The target was a winged helix-turn-helix domain-containing protein from Micrococcales. Its binding site was a helical patch of valines and tyrosines, bordered by charged side chains and polar loops.

Target sequence: MPEDTTLHVGRCVLDPVARELTCDGEPVQLSPRELQLAHLLMSHADRVVTRREALEAVWGSAARENVLDVYIRYLRARLGADAIATARGIGYRFLG

Starting 80-residue minibinder: MSEAEFERAMREQRRELRREAEEILADYVPDPAARRRILAELDRAYDEKVRRNRSMPVKSLQLALRSGSFDLLAELIDAQ

Folding the sequences together gives this model.
């Protein structure tokens, strides 16, 4: 896997080295935690990322379950209502 | 940035974060009184953190406050 490969999913492009996200060519300002979550979801856009996977990867094993839903809600507000799909009871899939 | 401009910028962000919290709470907390109590706590915690961290660069402080507000919101929802 190329070390500096940008991620392209739908309208969104993430440069993980520069820590820059754009959607429809417009920059999206994210906090470090929001960027970690976006990076994770975009890296696995071919499948549903489970709630447990996302919580452990971004917040660690002691995370409160609700924190993921709060961050997903915010990402949708910034990226578009259809940018992230909910797989009810399972997790989330990034569509861009 | 003047002190007045700083305070206005932080109050504007607090309003934005409160709007986001209201939308989230509508999905997770059915009781309107509980939602109001949570929103009041978020506002209070935000204002206290701003007061204690006035020397931080504004952009850095605003990003930290957003993450802190989201973390607290999740905690308060879980406590319901």
């Amino acid at each position: 896997m190329p070390e500096d490969t940008t991620l392209h999913v739908g309208r969104c492009v993430l440069d993980p080295v520069a820590r820059e996200l754009t959607c429809d060519g417009e920059p999206v300002q994210l906090s470090p935690r929001e960027l970690q979550l976006a990076h994770l979801l975009m890296s696995h856009a071919d499948r549903v990322v489970t709630r447990r996977e996302a919580l452990e990867a971004v917040w660690g094993s002691a995370a409160r379950e609700n924190v993921l839903d709060v961050y997903i809600r915010y990402l949708r507000a910034r990226l578009g209502a259809d940018a992230i799909a909910t797989a009810r009871g399972i997790g989330y899939r990034f569509l861009g | 940035m003047s002190e007045a401009e700083f305070e206005r910028a932080m109050r504007e962000q607090r309003r934005e974060l409160r709007r986001e919290a209201e939308e989230i709470l509508a999905d997770y907390v059915p009781d309107p009184a509980a939602r109001r109590r949570i929103l009041a706590e978020l506002d209070r915690a935000y204002d206290e953190k701003v007061r204690r961290n006035r020397s931080m660069p504004v952009k850095s402080l605003q990003l930290a406050l957003r993450s802190g507000s989201f973390d607290l919101l999740a905690e308060l929802i879980d406590a319901q």

All structures and outcomes were computed, and none was tested experimentally. Binder helices 1 and 3 initially covered target V70, Y71 and Y74, with salt bridges to target E34, R64 and R73. Each round mutated the best design so far, called the reference. Residues belong to the binder unless marked as the target's.

## Round 1

In A21->L/S67->D, the alanine had lacked steady target contact and the serine had hydrogen-bonded to target S31. The pair was predicted to strengthen binding greatly and became the reference. In a shifted pose, D67 kept that bond and added others to target Y71 and the target R33 backbone. L21 made no steady contact, so the carboxylate's extra hydrogen bonds were a plausible, though unisolated, explanation.

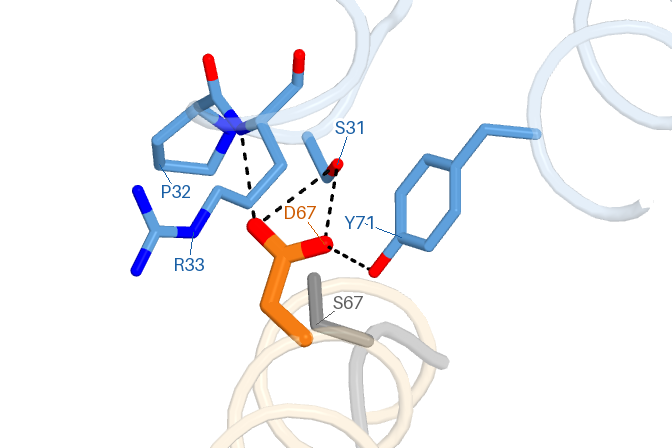
S67->D beside target S31, R33 and Y71, with the old side chain gray, the new orange and target residues blue. These views use one predicted model apiece and draw its polar contacts as dashes; some don't hold up in repeat predictions, and the text doesn't count them.

## Round 2

D67->E/D78->R altered that hydrogen-bonding aspartate and another that paired with target R64. The variant greatly underperformed in silico. It could not be placed reliably, although arginine facing arginine suggested repulsion.

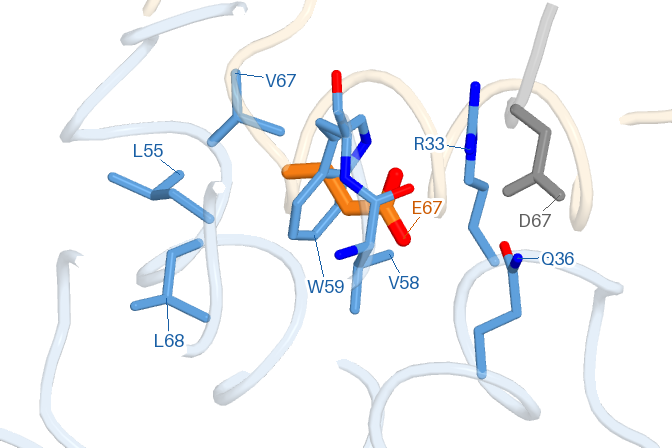
D67->E laid onto the earlier pose, near target R33 and W59.

## Round 3

I24->S/A64->E/D78->A replaced an isoleucine against target N66, an alanine without steady contact and the partner of target R64. A large reduction in affinity was expected. The binder shifted, and S24 hydrogen-bonded to target R73 and Y74. A78 still touched target R64, but the lost charge pair may have outweighed the new bonds.

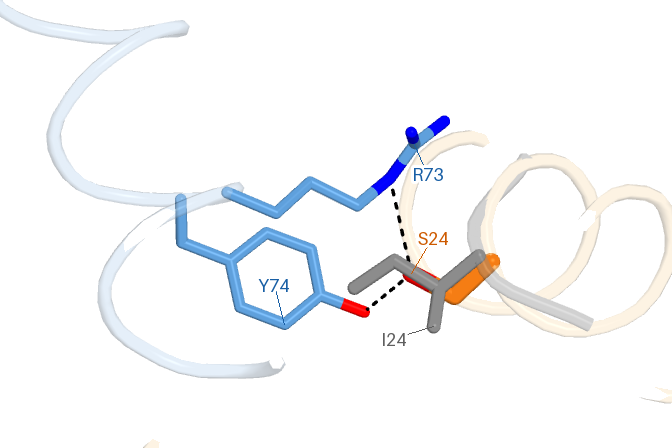
I24->S near target R73 and Y74, overlaid in the new pose.

## Round 4

Before D27->N/R66->E, D27 bonded to target N66, while R66 paired with target E34 and lay against target Y74. The combination was computed to be highly unfavorable. The binder docked differently, with N27 at target S31 and E66 at target R64, possibly because acidic target E34 repelled the new glutamate.

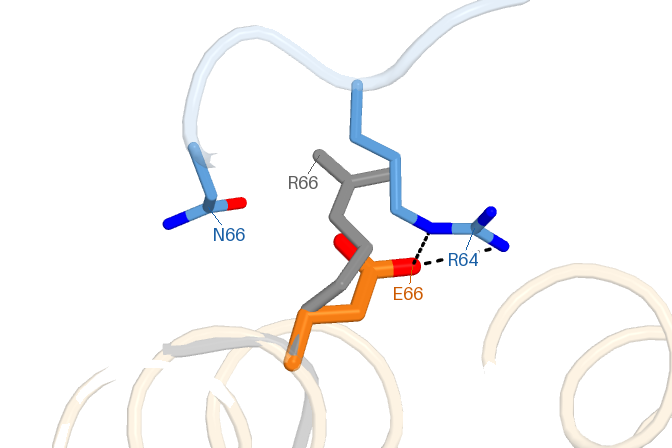
R66->E near target R64 and N66, overlaid in the new pose.

## Round 5

E20->D/E22->R/D67->S changed a glutamate engaging target R73 and Y74, another without steady contact, and the aspartate at target S31, R33 and Y71. Predicted binding weakened sharply. In a different pose, D20 paired with target R64, while R22 and S67 had no steady partners. Losing the D67 network probably contributed.

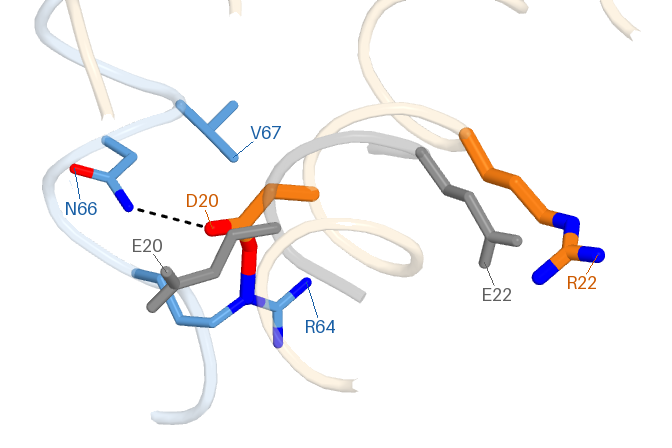
E20->D/E22->R with target R64, N66 and V67, overlaid in the new pose.

## Round 6

Y28->F/L63->M/D78->G affected contacts with target N66, Q29–S31 and R64, respectively. The set was predicted to be strongly deleterious. After a shift, F28 met target D69, M63 retained only target S31, and G78 hardly reached the target. Removing both a hydrogen-bonding hydroxyl and a salt bridge was the likely cost.

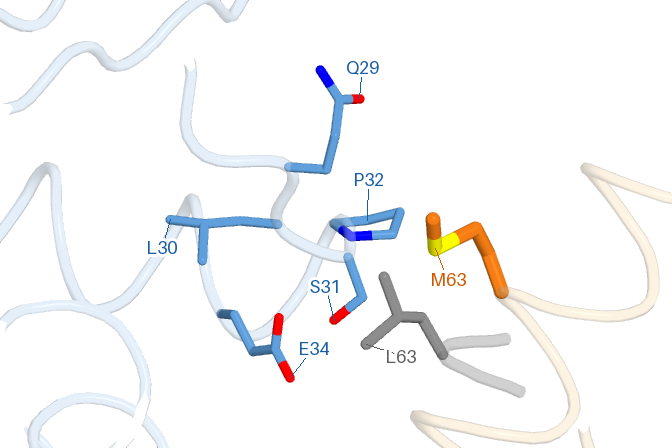
L63->M beside target Q29, L30 and S31.

## Round 7

D27->G/R66->S removed the side chains contacting target N66 and target E34 and Y74, respectively. This design underperformed badly in silico. No dependable pose emerged, leaving loss of the arginine's salt bridge a tentative cause.

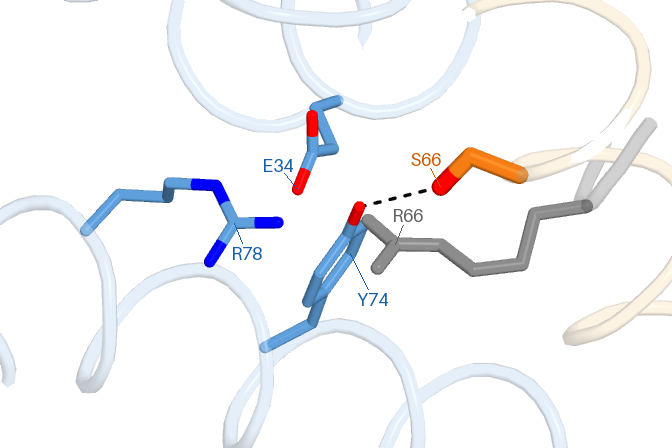
R66->S with target E34, Y74 and R78.

## Round 8

D27->E/Y28->F/A74->V changed two residues bonded to target N66 and an alanine lacking steady contact. The mutations were expected to reduce affinity substantially. E27 paired with target R73, F28 only grazed target N66, and V74 met target R64, N66, V67 and V70. The lost hydrogen bonds or valine's bulk may have forced the accompanying shift.

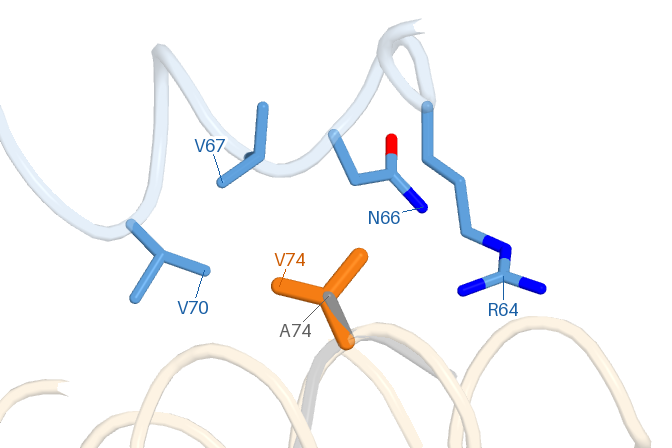
A74->V among target R64, N66, V67 and V70, overlaid in the new pose.

## Round 9

D78->A alone removed the carboxylate paired with target R64. It was computed to be very unfavorable. A78 made no steady contact and little else changed, implicating this salt bridge as a major support of the interface.

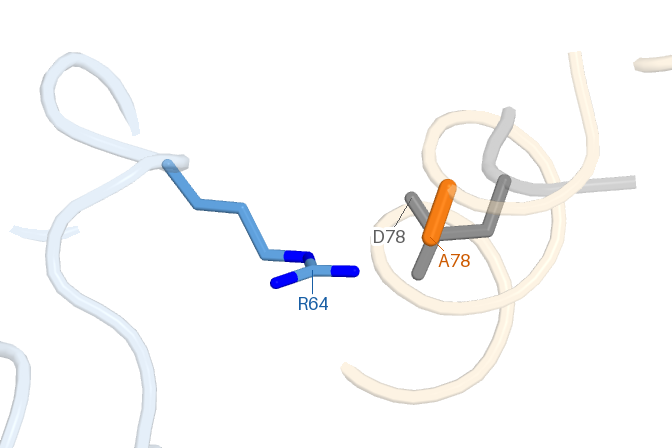
D78->A opposite target R64.

## Round 10

E20->Q/L63->Q replaced the acid at target R73 and Y74 and the leucine on target Q29–S31. Much weaker binding was predicted. The pose shifted, taking Q20 to target V67 and leaving Q63 without steady contact. Losing a charge pair and loop packing together probably loosened both helices.

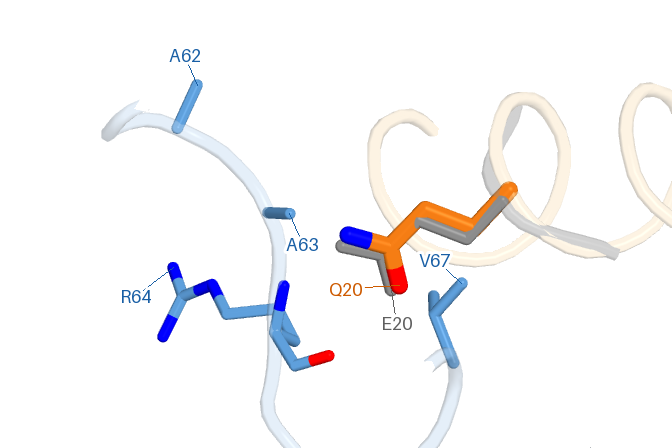
E20->Q near target R64 and V67, overlaid in the new pose.

## Round 11

Of the residues changed in A64->E/S69->L/D71->E, only D71 had a steady contact, a salt bridge to target R33. The variant outperformed the reference in silico and replaced it. E71 kept the bridge and hydrogen-bonded to target W59, while a shift paired D27 with target R73. Glutamate's longer reach may have helped, although E64 and L69, still without steady contacts, could have acted indirectly.

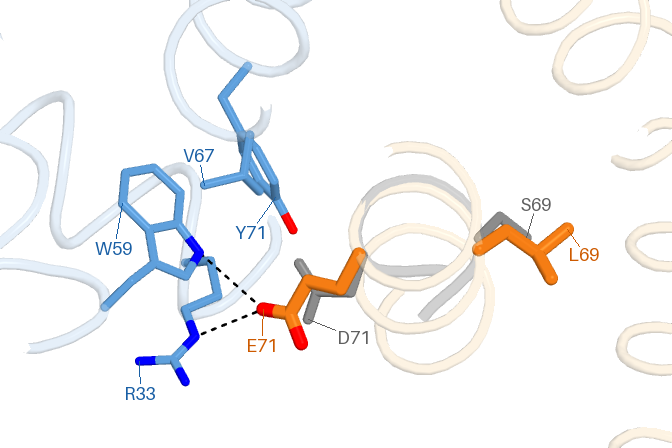
D71->E/S69->L with target R33 and W59, overlaid in the new pose.

## Round 12

D27->E/R66->V/D67->Y altered the partners of target R73, of target E34 and Y74, and of target S31, R33 and Y71. The predicted effect was severely deleterious. The binder relocated, with E27 taking over D67's hydrogen bonds and both V66 and Y67 meeting target N66. This suggested that the vacated site favored a carboxylate.

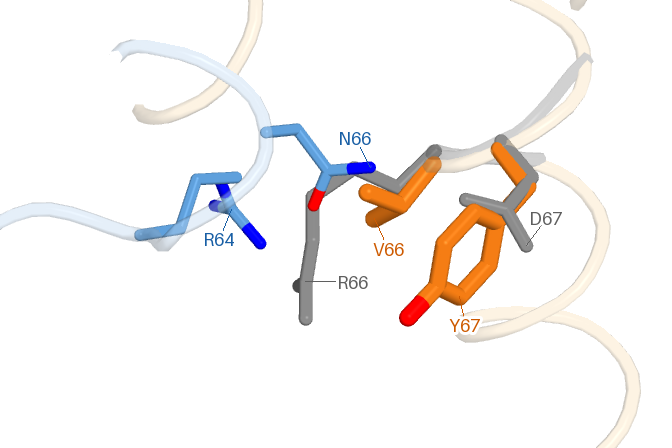
R66->V/D67->Y near target R64 and N66, overlaid in the new pose.

## Round 13

F70->N/A74->Q replaced a ring against target V70, Y71 and Y74 and an alanine against target N66 and V67. The pair was expected to reduce affinity greatly. N70 and Q74 hydrogen-bonded to target Y74 and N66, respectively, but E71 lost target R33 and W59. The new bonds apparently could not replace those links and the nonpolar packing.

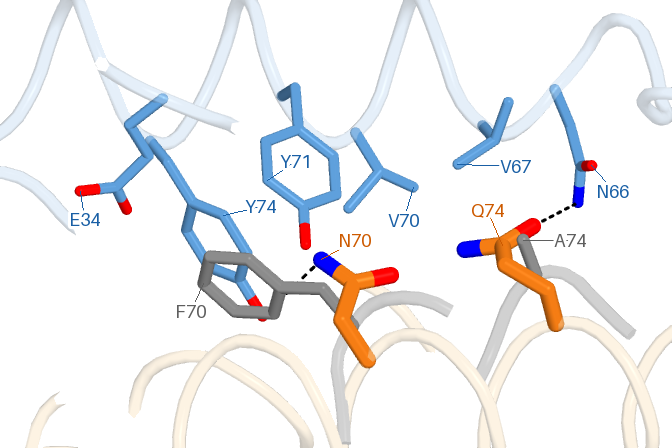
F70->N/A74->Q with target N66, V67, Y71 and Y74.

## Round 14

K59->S/A74->T/D78->K changed residues that grazed target Q29, rested on target N66 and V67, and paired with target R64. Binding was predicted to weaken. S59 remained peripheral and T74 hydrogen-bonded to target R64, which K78 scarcely reached. The missing salt bridge was again the likely cause.

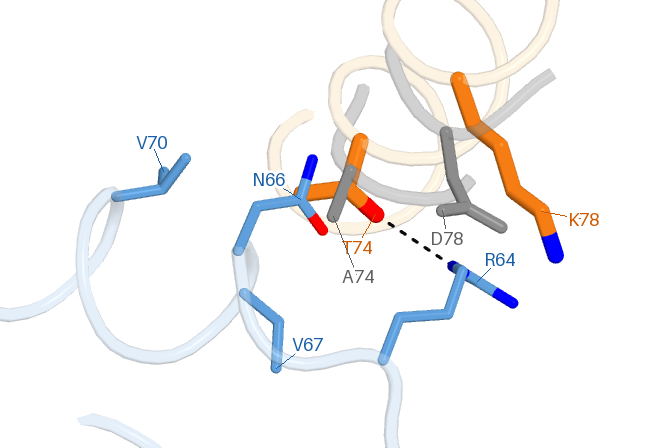
A74->T/D78->K near target R64, N66 and V67.

## Round 15

E20->L/E23->W/L63->Q involved packing against target Y74, a salt bridge to target R73 and contact with target Q29–S31, respectively. Together they were predicted to be neutral. L20 and W23 lay against the same partners, and Q63 bonded to the target L30 backbone, suggesting tolerance at these positions in this pose. The reference was retained.

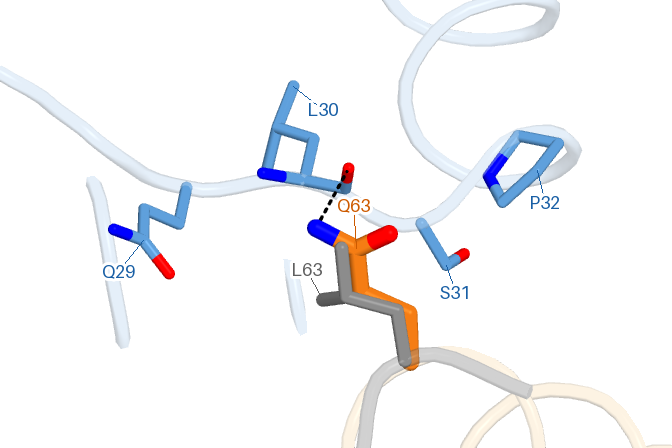
L63->Q beside target Q29, L30 and S31.

## Round 16

F70->L exchanged the ring contacting target V70, Y71 and Y74 for a smaller aliphatic group. It was expected to enhance affinity and was carried forward. L70 kept both tyrosine contacts, E20 regained its hydrogen bond to target Y74, and E71 settled against target Y71. Leucine probably preserved nonpolar packing while letting its neighbors fit more closely.

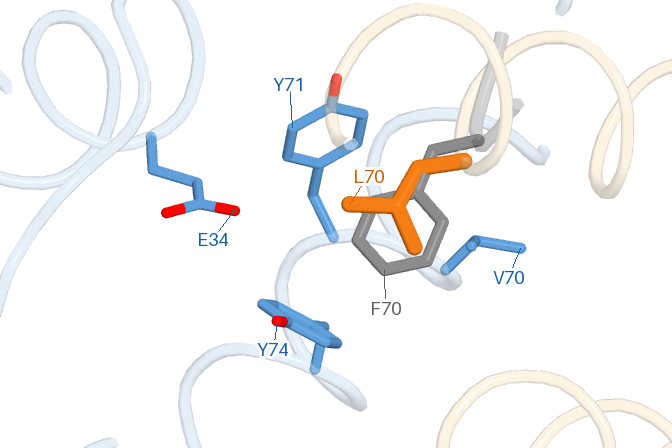
F70->L with target V70, Y71 and Y74.

## Round 17

E71->S shortened the residue engaging target R33, W59 and Y71. The mutation was computed to be unfavorable. S71 merely brushed target Y71, presumably lacking the length and charge to hold the other two.

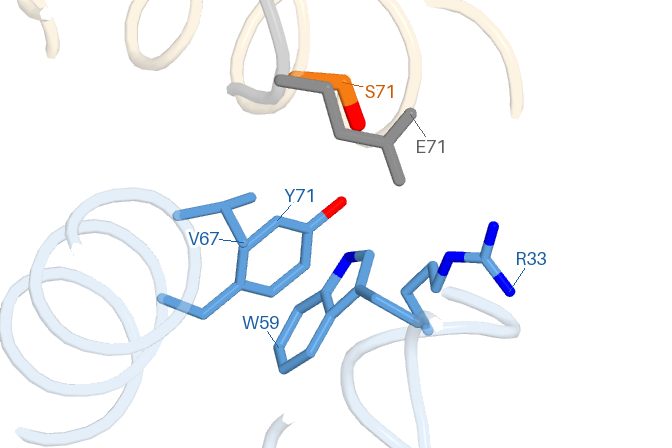
E71->S near target R33, W59 and Y71.

## Round 18

E23->L/L70->R/D78->S changed a marginal contact with target R73, the leucine on target Y71 and Y74, and the partner of target R64. The variant fell far behind, underperforming in silico. Its pose was uncertain, but burying a charge and losing a salt bridge were plausible penalties.

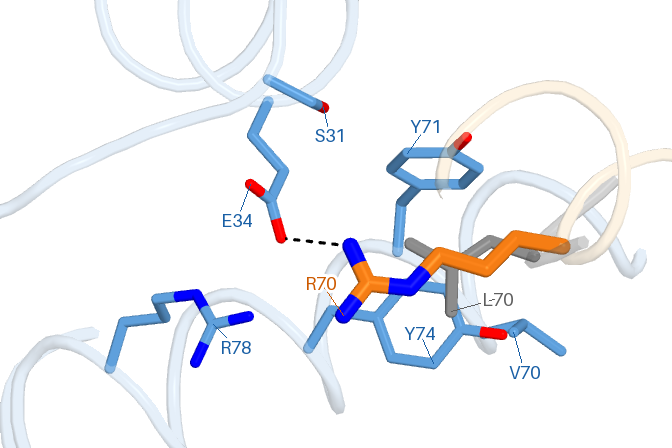
L70->R among target V70, Y71 and Y74.

## Round 19

Before I24->M/L63->H/E71->G, I24 touched target R73 and Y74, L63 touched target Q29 and S31, and E71 engaged target R33, W59 and Y71. The set was predicted to weaken binding markedly. No reliable contacts were available to explain this, although round 17 suggested that losing E71 contributed.

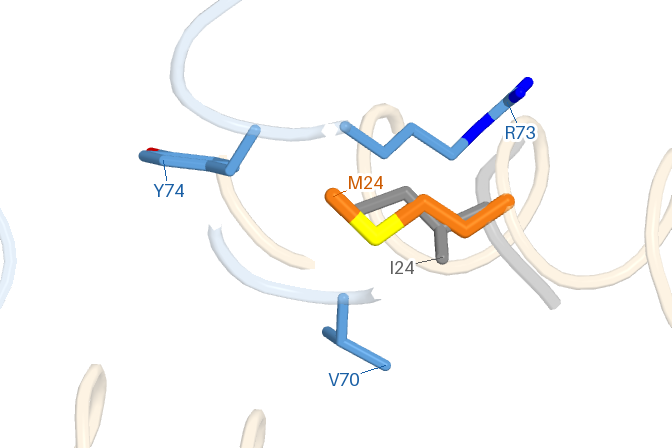
I24->M near target V70, R73 and Y74.

## Final design and target preferences

The best design came from round 16 and carried A21->L/A64->E/S67->D/S69->L/F70->L/D71->E. It far outperformed the start in silico, with a confidently predicted interface.

Final sequence: MSEAEFERAMREQRRELRRELEEILADYVPDPAARRRILAELDRAYDEKVRRNRSMPVKSLQLELRDGLLELLAELIDAQ

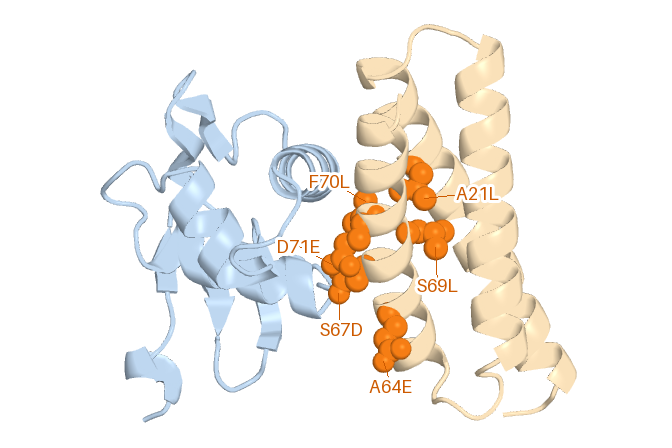
The final complex, with the target pale blue, the binder pale orange and side chains differing from the start as orange spheres.

The predictions favored a helix 3 with a compact nonpolar center and matched charges around it. Leucine at 70 suited target Y71 and Y74 better than phenylalanine did. Around it, the preferred residues were aspartate at 67 for target S31, R33 and Y71, glutamate at 71 for target R33 and W59, aspartate at 78 for target R64, and arginine at 66 for target E34. Helix 1 added I24 and D27 at target R73, while positions 20, 23 and 63 tolerated one combined replacement that preserved contact.

The predictions most directly disfavored removing the acids at 78 and 71. On evidence from combined mutations only, they also argued against replacing R66 or D67, placing polar or charged residues at 70, and enlarging A74.